Side-chain edits to a minibinder against a nitrogenase/oxidoreductase component 1 domain protein

The binder covers a mostly helical patch, part hydrophobic and part acidic, on a nitrogenase/oxidoreductase component 1 domain-containing protein from a Methanosarcinales archaeon.

Target sequence: MIAGACPIGVENTDLFLDNVSELTGRPVPVELRQNRGRLIDAIIDVQFKVAQKKVAIFADPDVASGMARFVHELWMDPAIVATGTESKEFVKDVQAIASQTGHEIEIIPGCDLYELHEAIKRVGVDLLMGNTHGKVIADDEKIAFARLGFPVYDRVGYQRIPIIGYNGGINLVDRIANAILDHGDA

Starting binder sequence: SPREEELERIVEIFIQVMAYFLRQLEEVLEDDDLSDEEAEEEIEEILRYMARLTRNFIEDVEEVLENQ

Backbone model:
Amino acid sequence: MIAGACPIGVENTDLFLDNVSELTGRPVPVELRQNRGRLIDAIIDVQFKVAQKKVAIFADPDVASGMARFVHELWMDPAIVATGTESKEFVKDVQAIASQTGHEIEIIPGCDLYELHEAIKRVGVDLLMGNTHGKVIADDEKIAFARLGFPVYDRVGYQRIPIIGYNGGINLVDRIANAILDHGDA
Amino acid sequence: SPREEELERIVEIFIQVMAYFLRQLEEVLEDDDLSDEEAEEEIEEILRYMARLTRNFIEDVEEVLENQ
């Protein structure tokens, strides 16, 4: 059992690379340190657009847990963190994030779309990060939406936009910030 | 007023994020496992982030004042 969140964001990627470095006996390459700096620059560049906003996250357990920490790194509030899977490990991971960060997080394992929608109405969020089915919820509640998760394999281009590692973090920062800005323009 | 509320929000965010970077500087200065060269590199990097945050802060304040 390898404990740890998906390498989404700064701290999770740092931990992942440190673990790989320890296992292989090789230092983390300088290029990856440079990529880390670019991610932090990207976070700083959107700080005044995204900070203090509340986020609902609906994804597979490891992605949802990783995203919750990254949302915190953006100075945002991971107010709802939900997954469709029953998982005690997921609950413990998100509880640890809540304890470490001081956020009050509604943690919902085994969550379906009805339960997610009801939680959003109860808690109130500015942004939903979820799959295509979540878009309907975001439209109904008139909140920003950023796509997280599948499917993307049958789209034009057949390219995956990475969400892991430092470069994946940059893609996520852009996605989150643009979702918020685009919604404000509506 | 909406202008005052937006300025207050921006200032609050700036203070919170700047305080975070100052704590990172303290951690580097207290880290006995870093060589002097490693510590200097970390400090320079953190100072660069603080400078970038400060530039963005000034630009956002100017934008709020110009749009009102």
């Amino acid at each position: 059992m390898i404990a740890g969140a998906c390498p989404i964001g700064v701290e999770n990627t740092d931990l992942f690379l440190d673990n790989v470095s320890e296992l292989t006996g090789r230092p983390v390459p300088v290029e990856l340190r440079q990529n880390r700096g670019r991610l932090i620059d990207a976070i700083i560049d959107v700080q005044f657009k995204v900070a203090q906003k509340k986020v609902a996250i609906f994804a597979d357990p490891d992605v949802a847990s990783g995203m919750a920490r990254f949302v915190h790194e953006l100075w945002m509030d991971p107010a709802i963190v939900a997954t469709g899977t029953e998982s005690k490990e997921f609950v413990k991971d998100v509880q640890a994030i809540a304890s470490q960060t001081g956020h009050e997080i509604e943690i919902i394992p085994g969550c379906d779309l009805y339960e997610l929608h009801e939680a959003i109405k109860r808690v109130g969020v500015d942004l939903l990060m979820g799959n295509t089915h979540g878009k309907v919820i975001a439209d109904d509640e008139k909140i920003a939406f950023a796509r997280l998760g599948f499917p993307v394999y049958d789209r034009v281009g057949y390219q995956r936009i990475p969400i892991i590692g430092y470069n994946g973090g940059i893609n996520l920062v852009d996605r989150i910030a643009n979702a918020i800005l685009d919604h404000g323009d509506a | 007023s909406p202008r005052e509320e937006e300025l207050e929000r921006i200032v609050e965010i700036f203070i919170q994020v700047m305080a975070y970077f100052l704590r990172q500087l303290e951690e580097v200065l207290e880290d006995d496992d870093l060589s002097d060269e490693e510590a200097e590199e970390e400090i320079e990097e953190i100072l660069r982030y603080m400078a970038r945050l400060t530039r963005n802060f000034i630009e956002d304040v100017e934008e709020v004042l110009e749009n009102q």

On the target, Ile40, Ile44 and Phe48 form a hydrophobic stripe beside Asp41 and Asp45, with Gln47 and the loop residues Ala51, Gln52 and Trp75 nearby. The 68-residue binder meets this surface with two helices, and the starting design is the first lead. All structures and binding changes here are computed, and none has been confirmed by measurement.

1. With Y49E, predicted affinity decreases sharply. Tyr49, on the binder's second helix, packs against the target's Ile40 and Ile44, and the variant has no reliable modelled pose. Glutamate probably suits this spot badly because it brings a negative charge to hydrophobic side chains near the target's Asp41.

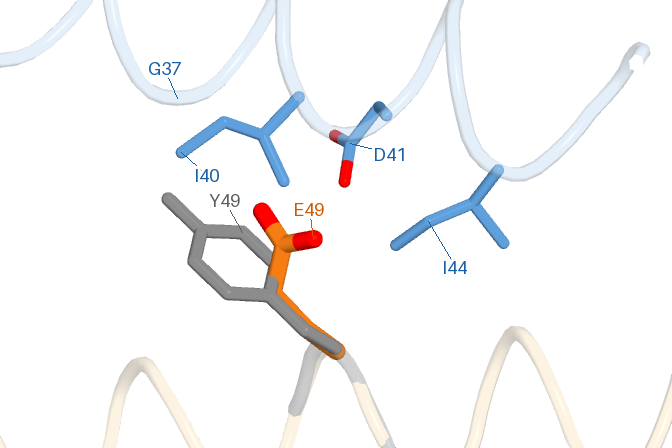
Y49E laid onto the lead's pose near Ile40, Asp41 and Ile44, with the old side chain gray, the new one orange and target residues blue. Dashes in these pictures mark polar contacts in a single prediction; the text goes by what most predictions agree on, which may be fewer bonds.

2. V17N gives a much poorer predicted binder. Val17, on the first helix, rests against the target's Gln47 and Trp75. Asparagine is similar in size but polar, so the likely cost is lost hydrophobic packing, though the variant's placement is too uncertain to show this.

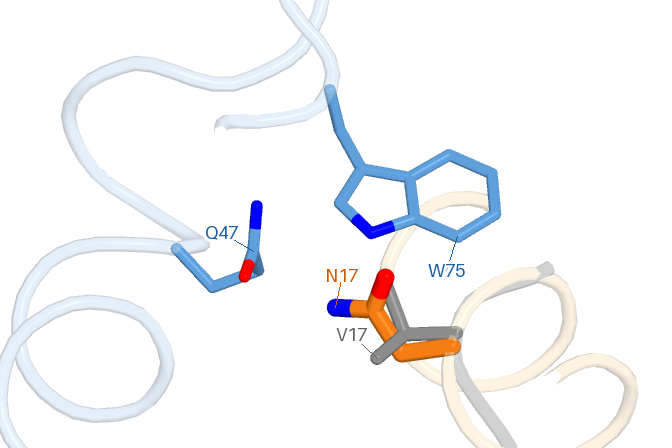
V17N overlaid on the lead's pose, beside target Gln47 and Trp75.

3. I13F+F21Y is predicted to be severely damaging. On the first helix, Ile13 nestles among the target's Gln47, Phe48, Ala51 and Gln52, while Phe21 touches Ile44. Both edits add bulk and either might crowd the interface, but no dependable complex emerges to tell them apart.

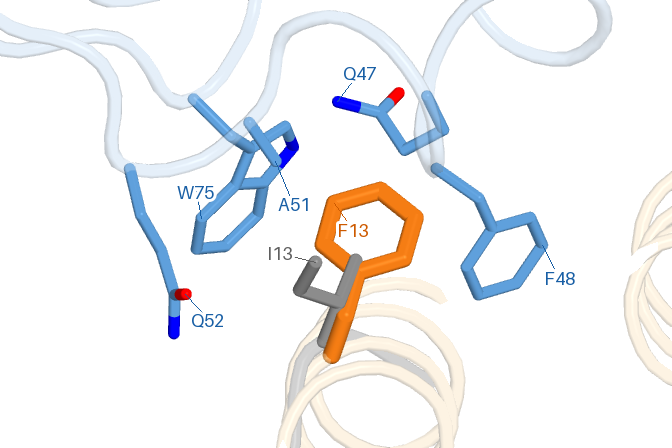
I13F overlaid on the lead's pose, among target Gln47, Phe48, Ala51 and Gln52.

4. For Y49L+R52H, predicted binding is reduced. Leu49 keeps the packing on the target's Ile40 and Ile44. On the same helix, His52 still lies against Asp41 and Ile44, but replaces arginine's salt bridges to Asp41 and Asp45 with a hydrogen bond to Asp45. The lost charge pairing is a plausible cause, although both edits could contribute.

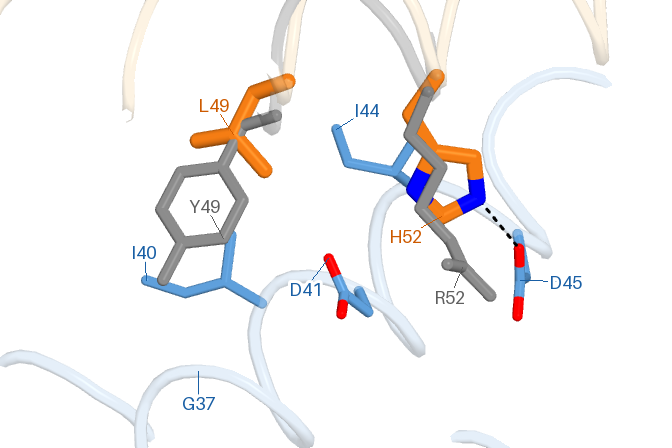
Y49L and R52H opposite target Ile40, Asp41, Ile44 and Asp45.

5. R48N+L53Q greatly decreases predicted affinity. These second-helix edits remove Arg48, which forms a salt bridge with the target's Asp41, and put a polar amide where Leu53 packs on Ile44 and Phe48. The model cannot place the variant with confidence, and either loss could be responsible.

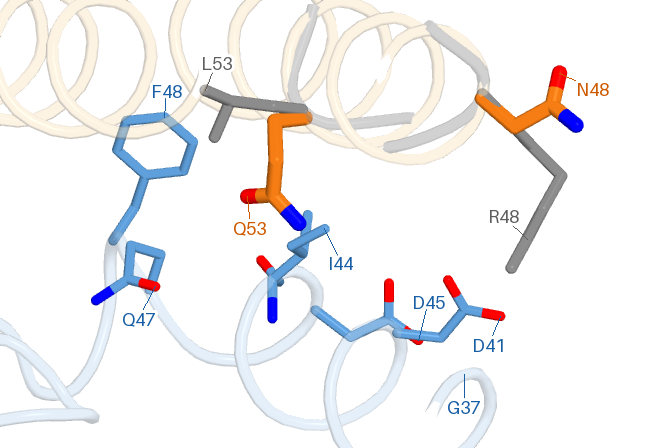
R48N and L53Q superimposed on the lead's pose, near target Asp41, Ile44 and Phe48.

6. After F21I, predicted binding is strongly reduced, and the pose becomes uncertain. The binder's Phe21 lays its ring against the target's Ile44. Isoleucine is also hydrophobic, but it is shorter and branches near the backbone, which suggests that reach or ring shape matters here.

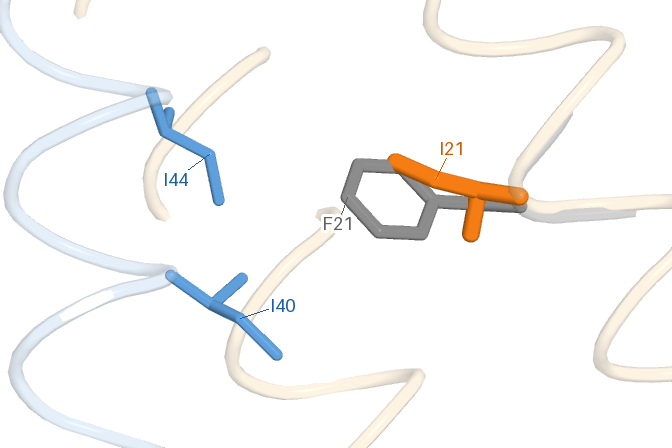
F21I superimposed on the lead's pose, facing target Ile40 and Ile44.

7. D60N is predicted to be advantageous. Like the aspartate it replaces on the second helix, Asn60 packs against the target's Phe48, and it adds a hydrogen bond to the target's Lys49. A neutral amide may be easier to hold beside an aromatic ring than a carboxylate. This variant becomes the current lead.

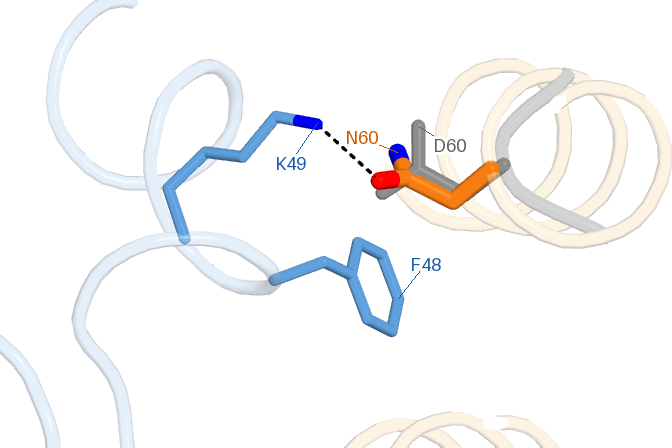
D60N beside target Phe48 and Lys49.

8. R48W+Y49F makes a far poorer predicted binder. Trp48 packs on the target's Asp41 but cannot form arginine's salt bridge. Phe49 retains Ile40 and Ile44 while losing the contact that Tyr49 makes with the target's Gly37 in the current lead. The binder's Arg52 also stops packing on Asp41 and Ile44, and its Asn56 loses a hydrogen bond to Asp45. The pair appears to loosen the second helix's fit along the acidic edge.

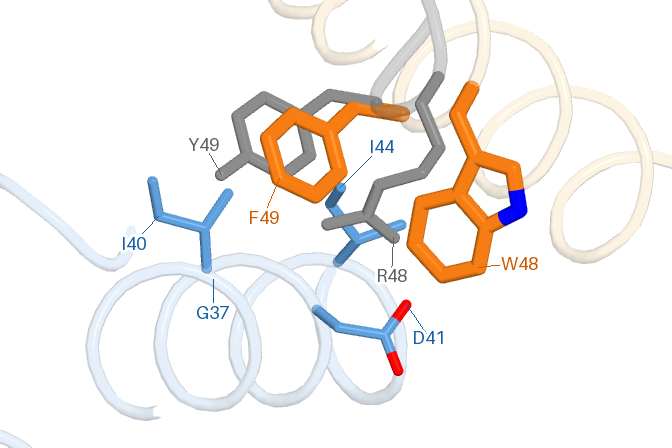
R48W and Y49F near target Gly37, Ile40, Asp41 and Ile44.

9. Predicted affinity decreases with V17G+Y49L. Gly17 loses the target's Gln47 and only grazes Trp75, from which the binder's Tyr20 also comes away. Leu49 holds Ile40 but gives up Gly37 and Ile44. Packing thins on both helices, so this variant alone cannot assign the cost.

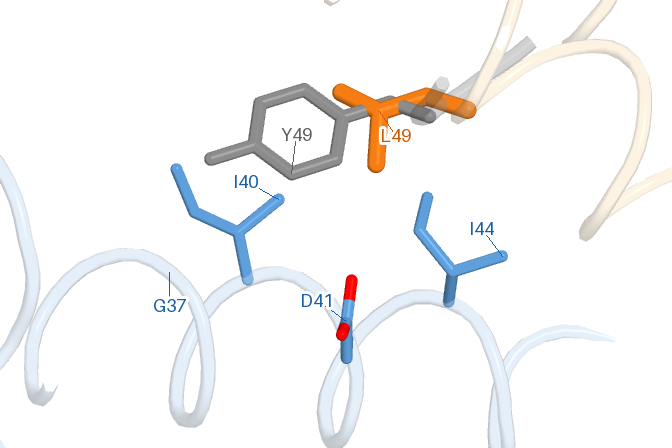
Y49L, from V17G+Y49L, facing target Gly37, Ile40 and Ile44.

10. N56Y is predicted to be highly damaging. Asn56, on the second helix, hydrogen-bonds to the target's Asp45 and the backbone of Ile44, and packs on Phe48. No trustworthy pose is found with tyrosine, whose ring may be too large for a position so close to the target's helix.

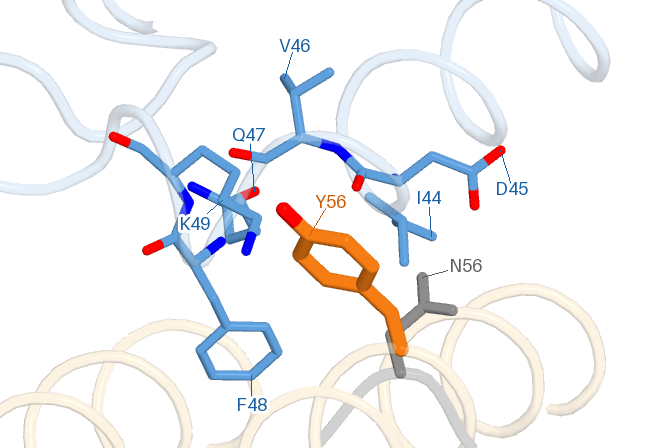
N56Y laid onto the lead's pose, near target Ile44, Asp45 and Phe48.

11. Y49L alone leaves predicted binding essentially unchanged. Leu49 again keeps only the target's Ile40. Elsewhere, the binder's Gln16 gains a hydrogen bond to Gln52 and packing on Trp75, while its Val17 loses Gln47. Since leucine is tolerated, V17G probably explains the decrease in variant 9, and R52H that in variant 4, though the latter had a different parent. The current lead keeps Tyr49.

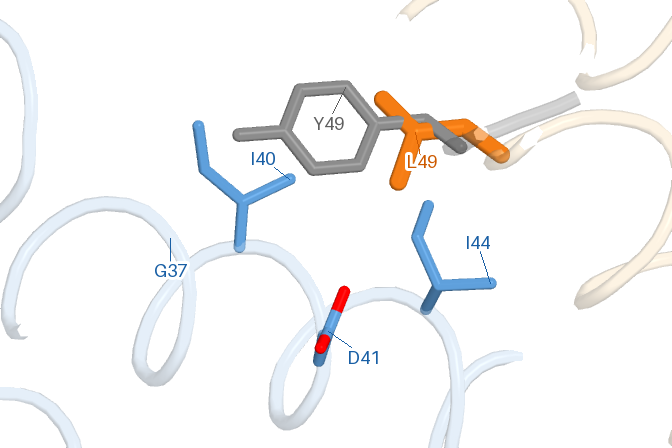
Y49L by itself, facing target Gly37, Ile40 and Ile44.

12. With R9W+V17Y, predicted binding is greatly reduced and the binder's position is unresolved. Both edits lie on the first helix. Tryptophan removes the arginine that hydrogen-bonds to the backbone of the target's Phe48, while tyrosine may overfill valine's space by Gln47 and Trp75. Their effects cannot be separated.

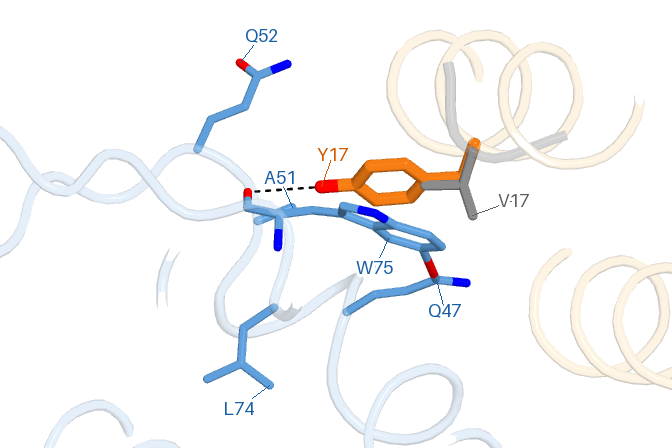
V17Y shown near target Gln47, Gln52 and Trp75.

13. F21Y+N56V yields a better predicted binder. Tyr21 preserves the ring contact with the target's Ile44. Val56 gives up asparagine's hydrogen bonds and packs on Asp45 and Phe48, while the binder's Leu53 gains contact with Gln47. A compact hydrophobic side chain may let the helix settle closer, but neither edit is tested alone. The presence of Tyr21 here also points to I13F as the likelier problem in variant 3. Both edits join D60N in the current lead.

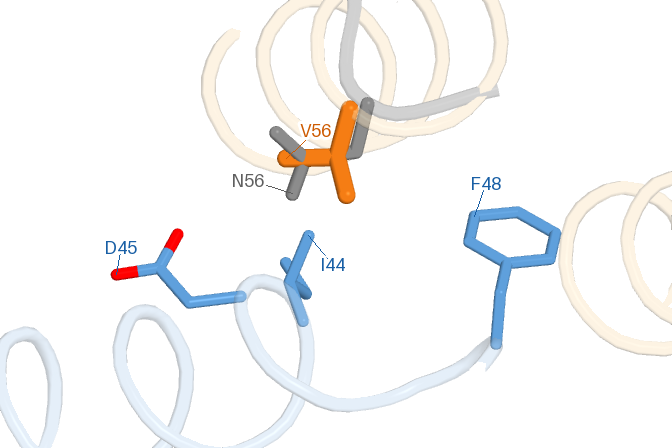
N56V against target Ile44, Asp45 and Phe48.

14. Predicted affinity decreases steeply with L53E. The binder's Leu53 now packs against the target's Ile44, Gln47 and Phe48, and the variant cannot be placed reliably. Burying a carboxylate at this hydrophobic centre is probably costly, and variant 5, which included glutamine here, fits the same reading.

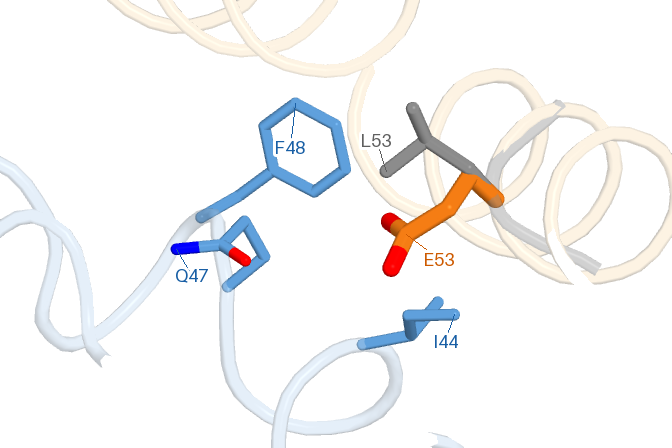
L53E overlaid on the lead's pose, among target Ile44, Gln47 and Phe48.

15. F14Y is predicted to be tolerated, with no clear gain. This first-helix ring packs on the target's Phe48 before and after the edit, and the added hydroxyl finds no new partner on the target. Phe14 is retained.

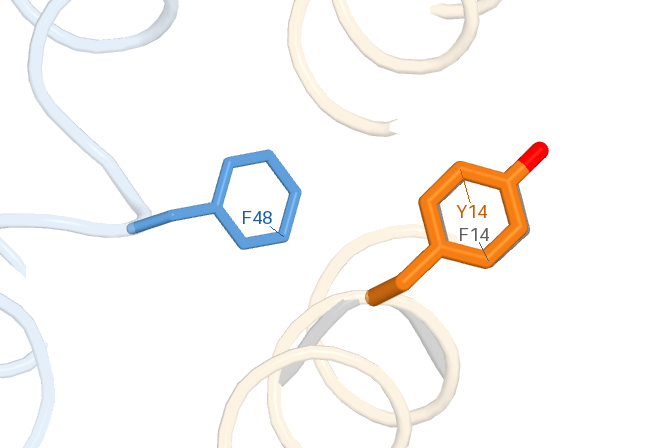
F14Y next to target Phe48.

The best design overall is variant 13, which carries F21Y+N56V+D60N and is a far better predicted binder than the start. Its interface is modelled with confidence and also includes a salt bridge from the binder's Glu63 to the target's Lys49.

Final binder sequence: SPREEELERIVEIFIQVMAYYLRQLEEVLEDDDLSDEEAEEEIEEILRYMARLTRVFIENVEEVLENQ

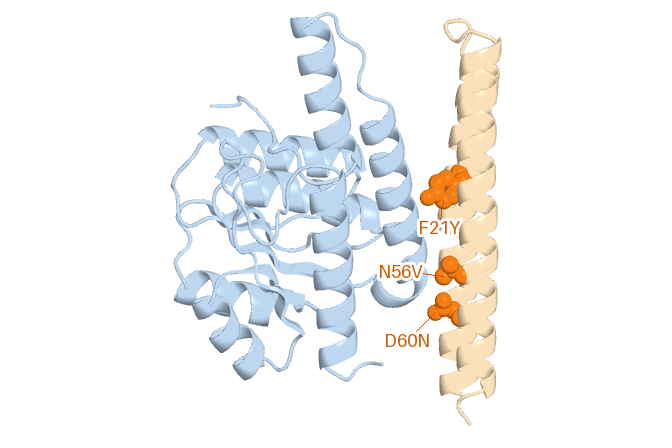
The final complex, with the target pale blue, the binder pale orange and side chains that differ from the start as orange spheres.

The predictions favor close hydrophobic packing around the target's Ile44 and Phe48. On the binder, that means leucine at 53, an aromatic ring at 21, tyrosine or leucine at 49, and phenylalanine or tyrosine at 14. Ile10 and Phe57 also surround Phe48 but were never varied. Compact side chains appear to suit the tighter spots: Ile13, Val17 against the target's Trp75, and valine or asparagine at 56.

At the edges, the predictions favor keeping the binder's Arg48 and Arg52 opposite the target's Asp41 and Asp45, although that evidence comes from paired edits, and they prefer asparagine to aspartate at 60. They argue against acidic residues at binder positions 49 and 53, asparagine or glycine at 17, isoleucine at 21, and large rings at 56 and probably at 13.